Residue changes in a nanobody aimed at a bacterial peptidoglycan binding-like domain

The target is a peptidoglycan binding-like domain-containing protein from Bacteria; the sequence may be one domain of it.

Target sequence: MLLSLKQTLNQDSPADPNDVLQVKKALIKTGHYDLPDYGLTPYPDTILFTAIKNFQKDSGLKVNGIICPHGKTIAKLNEELNKENPGVKSPIIRCPQCGGPHGGSKGDLCPDCDAKS

Starting nanobody, numbered sequentially along the chain: QVQLVESVGGLVQPGDSLRLSCAASGPIDDDYLFAWFRQVPGKEREFVSHIYGRHNTRYADSVEGRFTISRDSAKRTVYLQMNTLAPEDTAAYYCAATDDLLGDLHLPEGYTSWGQGTLVTVSS

All structures and binding outcomes described here are computed; none has been measured.

Round 1 pairs L33->F in CDR1 with L101->A in CDR3. In the starting design, the binder's L33 only grazes the target's L35, while L101 lies against the target's L40 and shares a backbone-to-backbone H-bond with it. Predicted binding is much weaker, and the starting design remains the incumbent. The model no longer settles on a placement for the binder, so there are no new contacts to read. Alanine may be too small to cover L40, but the two replacements are not separated.

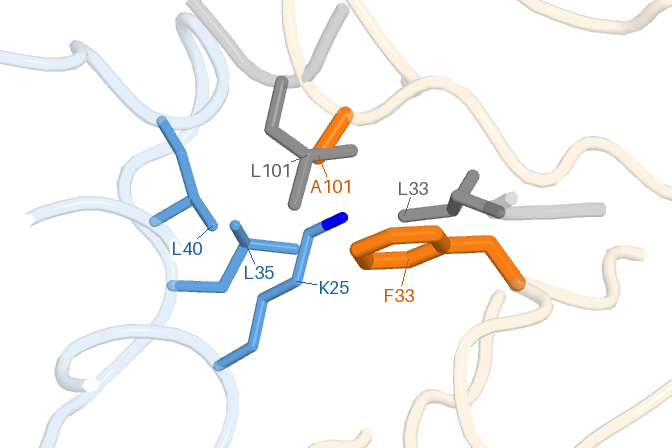
Close-up of L33->F and L101->A, old side chains gray and new ones orange, with the target's K25, L35 and L40 in blue. The close-ups each come from a single predicted structure, whose polar contacts are dashed; some don't hold up in repeat predictions, and the text doesn't count them.

Round 2 tests D30->F alone, in CDR1. The binder's D30 is busy: its side chain H-bonds to the backbone of the target's M1 and forms a salt bridge with K29, its backbone H-bonds to K29, and it rests on N85. With phenylalanine, predicted binding is weaker, and the incumbent stays. F30 still lies against K29 and N85, but the H-bonds and the salt bridge are gone. A likely reason is that a greasy ring suits this polar spot beside a lysine poorly.

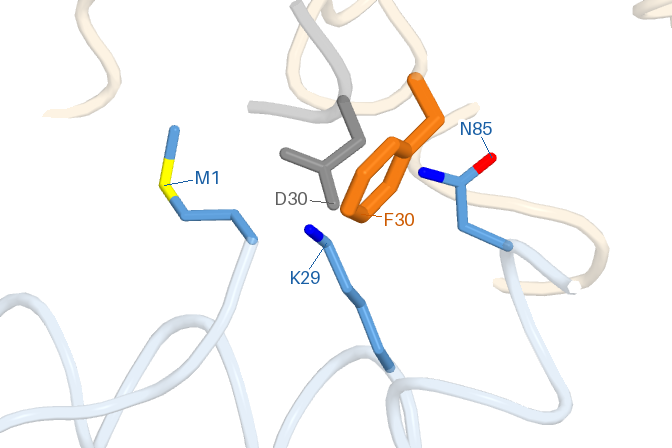
Close-up of D30->F with the target's M1, K29 and N85.

Round 3 joins R54->F in CDR2 to G103->K in CDR3. Both old residues have only slight contact with the target, R54 with E84 and G103 with Y38 and G39. Predicted binding is stronger, and this version becomes the incumbent. F54 now lies against the target's N85 and P86, while K103 touches as lightly as the glycine did. The binder also shifts, and D30 gives up its H-bond to M1 and its contact with N85. An aromatic ring against a proline is a plausible source of the gain, though the pair was tried together.

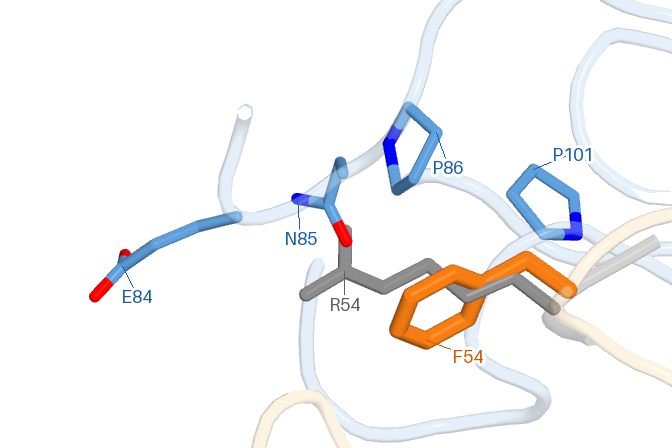
Close-up of R54->F with the target's E84, N85, P86 and P101, the old binder laid onto the new pose.

Round 4 changes two CDR2 residues, Y52->V + F54->Y. The binder's Y52 lies over the target's I28 and K29, and F54 covers N85 and P86. Predicted binding is much weaker, so the incumbent is kept. No dependable placement comes out of the model. Valine is smaller than tyrosine and has no ring to spread over I28 and K29, which may matter here, but the pair leaves the cause open.

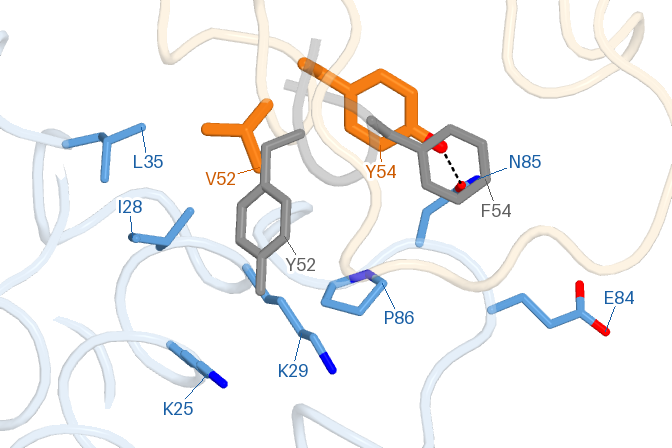
Close-up of Y52->V and F54->Y with the target's K25, I28, K29, L35, E84, N85 and P86.

Round 5 makes one replacement in CDR3, L105->M. The binder's L105 brushes the target's L35 and D37. Predicted binding is essentially unchanged, and L105 is retained. M105 brushes the same two residues, as might be expected when one flexible hydrophobic side chain replaces another of similar size. The pose moves a little, bringing the binder's H55 against the target's G87 and V88, with no visible benefit.

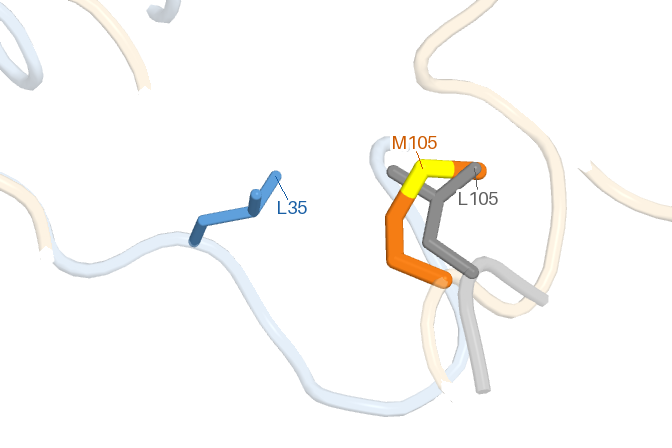
Close-up of L105->M with the target's L35.

Round 6 is a larger set: D31->K + L101->F + L102->R + D104->L. In the incumbent, D31 forms salt bridges with the target's K25 and K29. L101 covers K25, L35 and L40 and keeps its backbone H-bond with L40; L102 sits on L21 and L40; D104 lightly meets D37 and Y38. Predicted binding is much weaker, and none of the four is carried forward. The binder loses any reliable placement. Putting a positive charge at position 31, near two target lysines, could well repel, but the round cannot say which replacement does the damage.

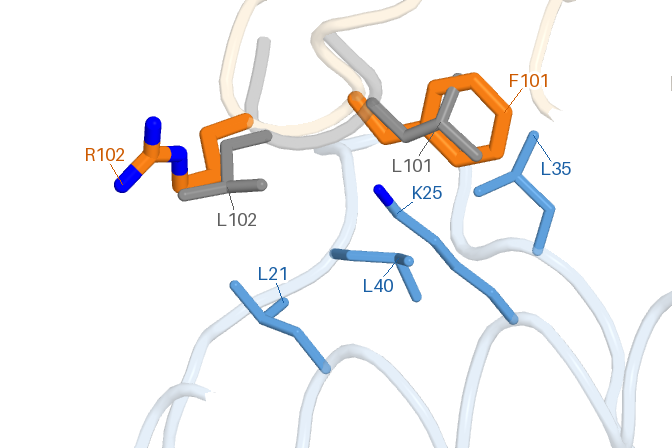
Close-up of L101->F and L102->R with the target's L21, K25, L35 and L40, the variant laid onto the earlier design's pose.

Round 7 puts asparagine at two CDR2 positions, Y52->N + R58->N. The binder's Y52 covers the target's I28 and K29, while the side chain of R58 H-bonds to the backbone of L35 and forms a salt bridge with D37. The prediction is much weaker binding, and the incumbent stands. Again the model finds no trustworthy pose. Asparagine offers neither tyrosine's ring nor arginine's charge, a reasonable explanation for the pair as a whole.

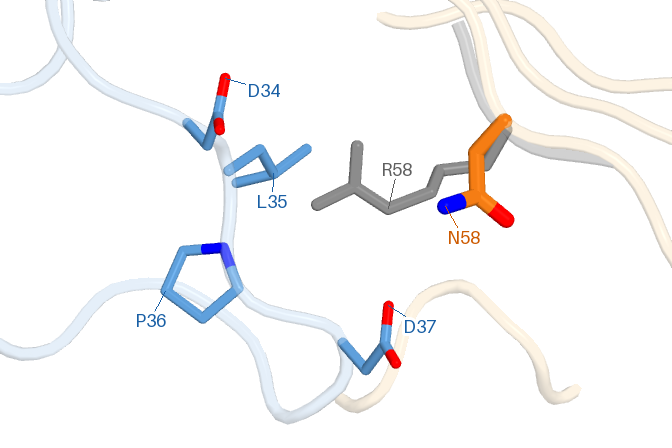
Close-up of R58->N with the target's D34, L35, P36 and D37, the variant laid onto the earlier design's pose.

Round 8 tests H50->F alone, in CDR2. The binder's H50 has a slight contact with the target's L35. Predicted binding is much weaker, and H50 stays. Yet F50 makes fuller contact with L35 than the histidine did, and the binder shifts. The listed contacts do not explain the loss.

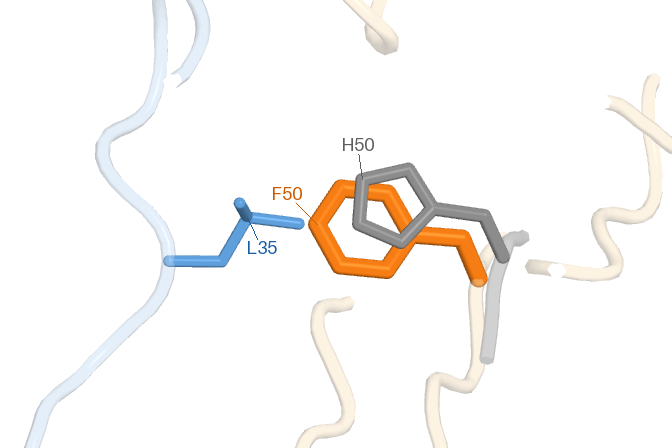
Close-up of H50->F with the target's L35.

Round 9 combines D30->S in CDR1 with T57->V in CDR2. The binder's D30 has a backbone H-bond to the target's K29; T57 has no lasting contact with the target. Predicted binding comes out level, so the incumbent is unchanged. S30 keeps the backbone H-bond and adds another H-bond to K29, while V57 remains uninvolved. A small polar residue plausibly suits this spot about as well as the aspartate.

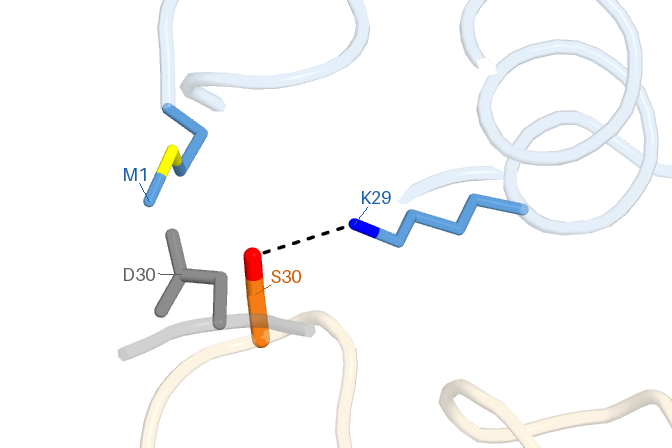
Close-up of D30->S with the target's M1 and K29.

Round 10 tries F54->W + L101->W + K103->T + H106->N. The binder's F54 lies on the target's N85 and P86; L101 covers K25, L35 and L40 and H-bonds with L40 through the backbone; K103 skims Y38 and G39; H106 rests on D37. Predicted binding is much weaker, and all four replacements are dropped. The pose becomes unreliable. Tryptophan may be too bulky for position 101, but with four changes at once that is only a suspicion.

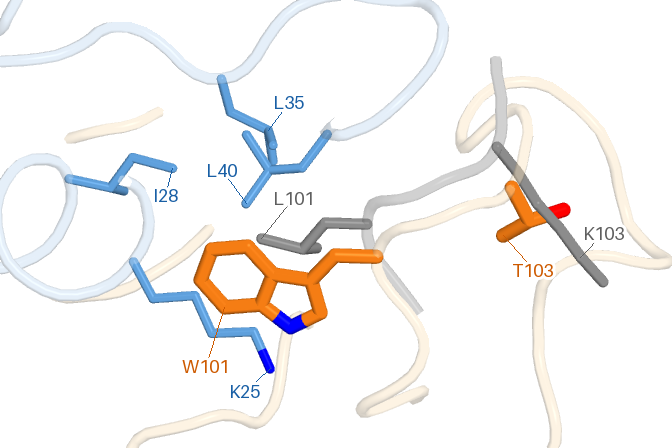
Close-up of L101->W and K103->T with the target's K25, I28, L35 and L40.

Round 11 brings F54->Y back in new company: F54->Y + L102->M + D104->Y + H106->L. The old residues touch N85 and P86 (F54), L21 and L40 (L102), D37 and Y38 only lightly (D104), and D37 (H106), all on the target. Predicted binding is stronger, and the set becomes the incumbent. Y54 now leans on E84; M102 keeps L21 and L40 and adds P42; Y104 lies fully against D37 and Y38; L106 stays on D37. The pose shifts, giving backbone-to-backbone H-bonds from K103 to G39 and from L105 to D37, and L105 settles on L35. R58 loses its H-bond to L35's backbone. Broader, less polar cover from CDR3 is a likely reason, with no single replacement earning the credit.

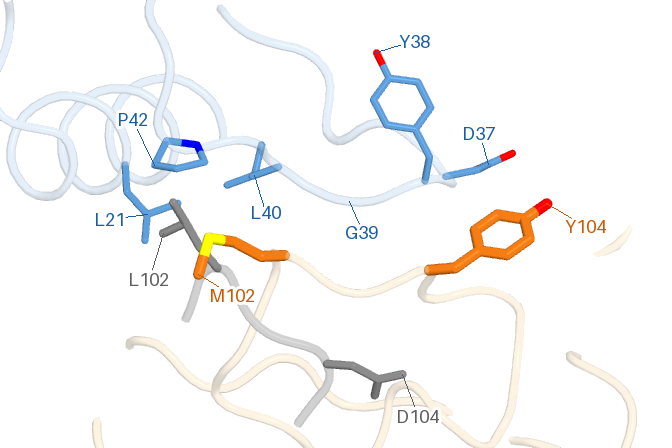
Close-up of L102->M and D104->Y with the target's L21, D37, Y38, G39, L40 and P42.

Round 12 makes four replacements: Y52->L + H55->K + N56->G in CDR2 and L105->F in CDR3. The binder's Y52 spans the target's K25, I28 and K29, H55 has no lasting contact, N56 rests on I28, and L105 covers L35 while its backbone H-bonds with D37. Predicted binding is much weaker, and the incumbent remains. L52 reaches only I28, and G56 merely grazes it. K55 finds T30, F105 adds G39 and keeps the H-bond, D30 forms a salt bridge with K29, and L33 and H50 reach L35. The thinner cover from position 52 may contribute, but the contacts gained make the size of the loss hard to explain.

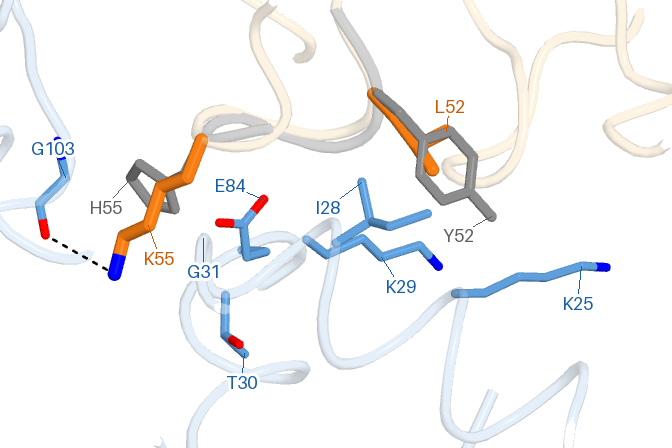
Close-up of Y52->L and H55->K with the target's K25, I28, K29, T30, G31 and E84, and G103, the old binder laid onto the new pose.

Round 13 pairs L33->Y in CDR1 with R58->L in CDR2. The binder's L33 lightly meets the target's L35, and R58 holds a salt bridge with D37. Much weaker binding is predicted, and both old residues stay. The model gives no firm placement. Leucine cannot pair with D37's negative charge, a likely part of the problem, though L33->Y could share the blame.

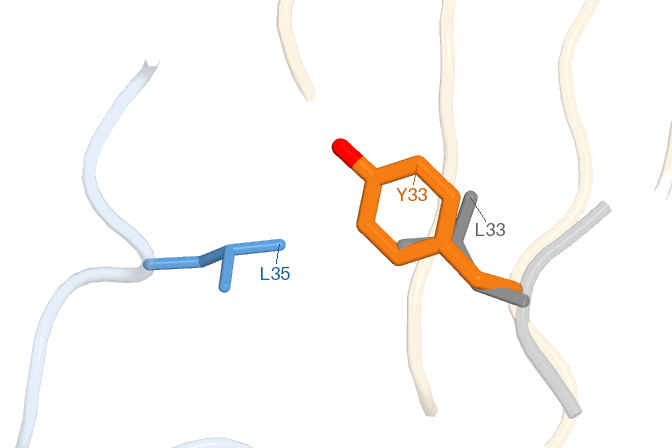
Close-up of L33->Y with the target's L35.

Round 14 applies Y54->R + M102->V + K103->Y + L106->H. The binder's Y54 leans on the target's E84, M102 covers L21, L40 and P42, K103 makes a backbone H-bond with G39, and L106 lies on D37. Predicted binding is much weaker, so the incumbent holds. R54 does gain a salt bridge with E84, but V102 keeps only L21, Y103 loses the H-bond, and H106 just skims D37. Elsewhere the binder's A23 meets the target's H102, D30 meets N85, and R58 pairs with D34. Reduced CDR3 contact is the likelier cause; the new charge pairing does not make up for it.

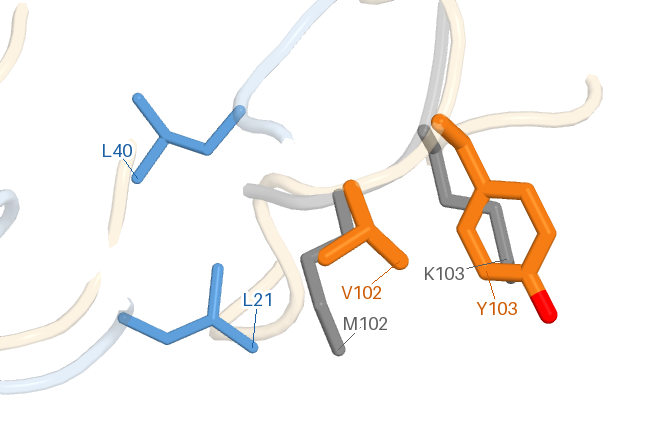
Close-up of M102->V and K103->Y with the target's L21 and L40, the old binder laid onto the new pose.

Round 15 is a single CDR2 replacement, H55->T. The binder's H55 has no lasting contact with the target. Predicted binding is stronger, and T55 joins the incumbent. It rests on the target's G87 and V88, and neighboring Y54 now also reaches P86. Threonine's small, partly apolar side chain probably suits this glycine-valine stretch, and here the gain belongs to one replacement.

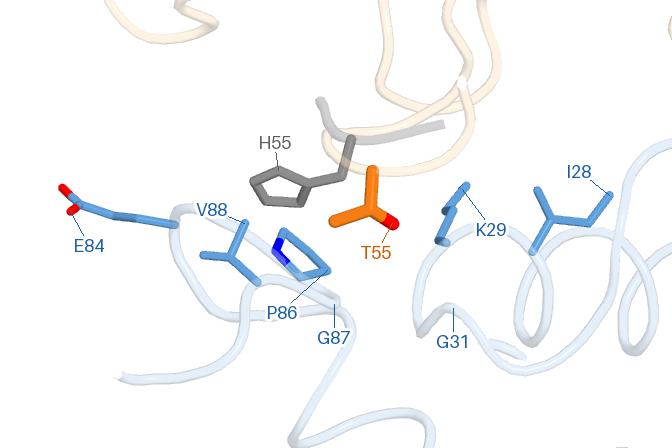
Close-up of H55->T with the target's I28, K29, G31, E84, P86, G87 and V88.

Round 16 pairs D30->Q in CDR1 with Y104->D in CDR3. The binder's D30 has a backbone H-bond and a salt bridge with the target's K29, and Y104 lies against D37 and Y38. Predicted binding is about the same, and the incumbent is kept. Q30 has no lasting contact, and D104 only skims D37 and Y38. The contacts would suggest a loss, so they do not explain this result.

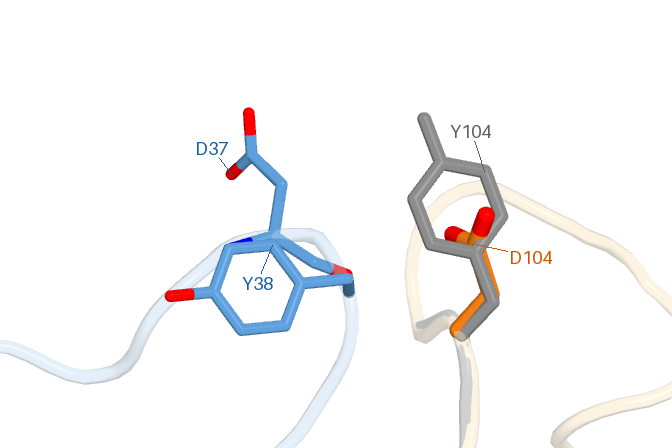
Close-up of Y104->D with the target's D37 and Y38, the old binder laid onto the new pose.

Round 17 repeats D30->Q beside Y52->E + L101->D + Y104->Q. The binder's D30 pairs with the target's K29, Y52 covers K25, I28 and K29, L101 lies on L35 and L40 with a backbone H-bond to L40, and Y104 rests on D37 and Y38. Predicted binding is much weaker, and the incumbent is unchanged. No stable placement emerges. A charged aspartate probably sits badly against the leucines L35 and L40, though the other replacements are not ruled out.

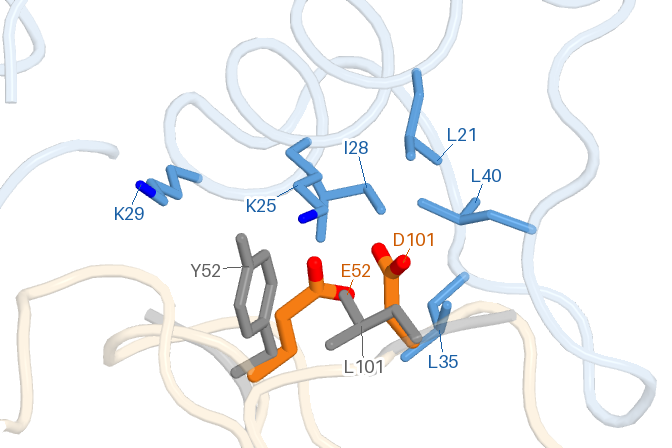
Close-up of Y52->E and L101->D with the target's L21, K25, I28, K29, L35 and L40, the variant laid onto the earlier design's pose.

The best design overall is therefore the one from round 15. It differs from the start by R54->Y, H55->T, L102->M, G103->K, D104->Y and H106->L, and its predicted binding is much stronger than the start's.

Final nanobody: QVQLVESVGGLVQPGDSLRLSCAASGPIDDDYLFAWFRQVPGKEREFVSHIYGYTNTRYADSVEGRFTISRDSAKRTVYLQMNTLAPEDTAAYYCAATDDLMKYLLLPEGYTSWGQGTLVTVSS

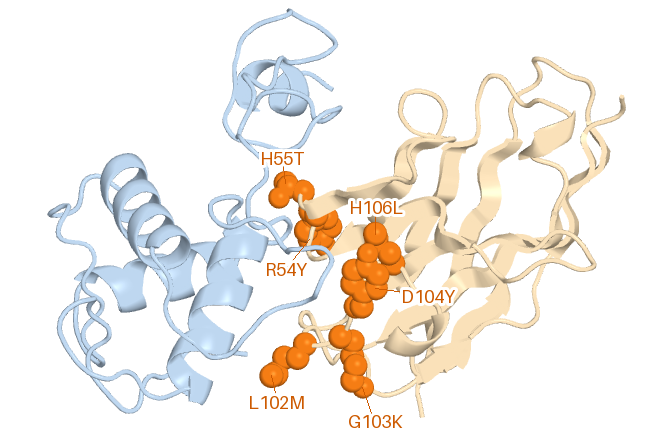
The whole final complex, target pale blue and binder pale orange, with the side chains that differ from the start as orange spheres.

For this target, the predictions favor a broad ring at binder position 52, over the target's K25, I28 and K29. Valine, asparagine, leucine and glutamate there all coincide with large predicted losses, though always in company. They also favor leucine at 101, against L35 and L40: alanine, phenylalanine, tryptophan and aspartate all fare badly, again never alone. Arginine at 58 offers a positive charge to D37, and both sets that remove it fail. Aspartate at 31 faces K25 and K29, so a positive charge there looks risky.

Around the target's E84 to V88, the predictions favor an aromatic residue at 54 and a small threonine at 55; the threonine is the clearest single gain. In CDR3, methionine at 102 and leucine at 106 belong to a successful set, covering L21, L40 and P42, and D37. Tyrosine at 104 belongs to it too, but may not be essential, since aspartate there made no difference alongside D30->Q. Lysine at 103 contributes mainly a backbone H-bond to G39, so its side chain has no clear role.

Position 30 tolerates serine, and glutamine in one pairing, but phenylalanine alone weakens the prediction. Histidine at 50 is best left in place. More contact is not enough by itself: F50 touched L35 more fully and R54 gained a salt bridge, yet both versions were predicted to bind much more weakly.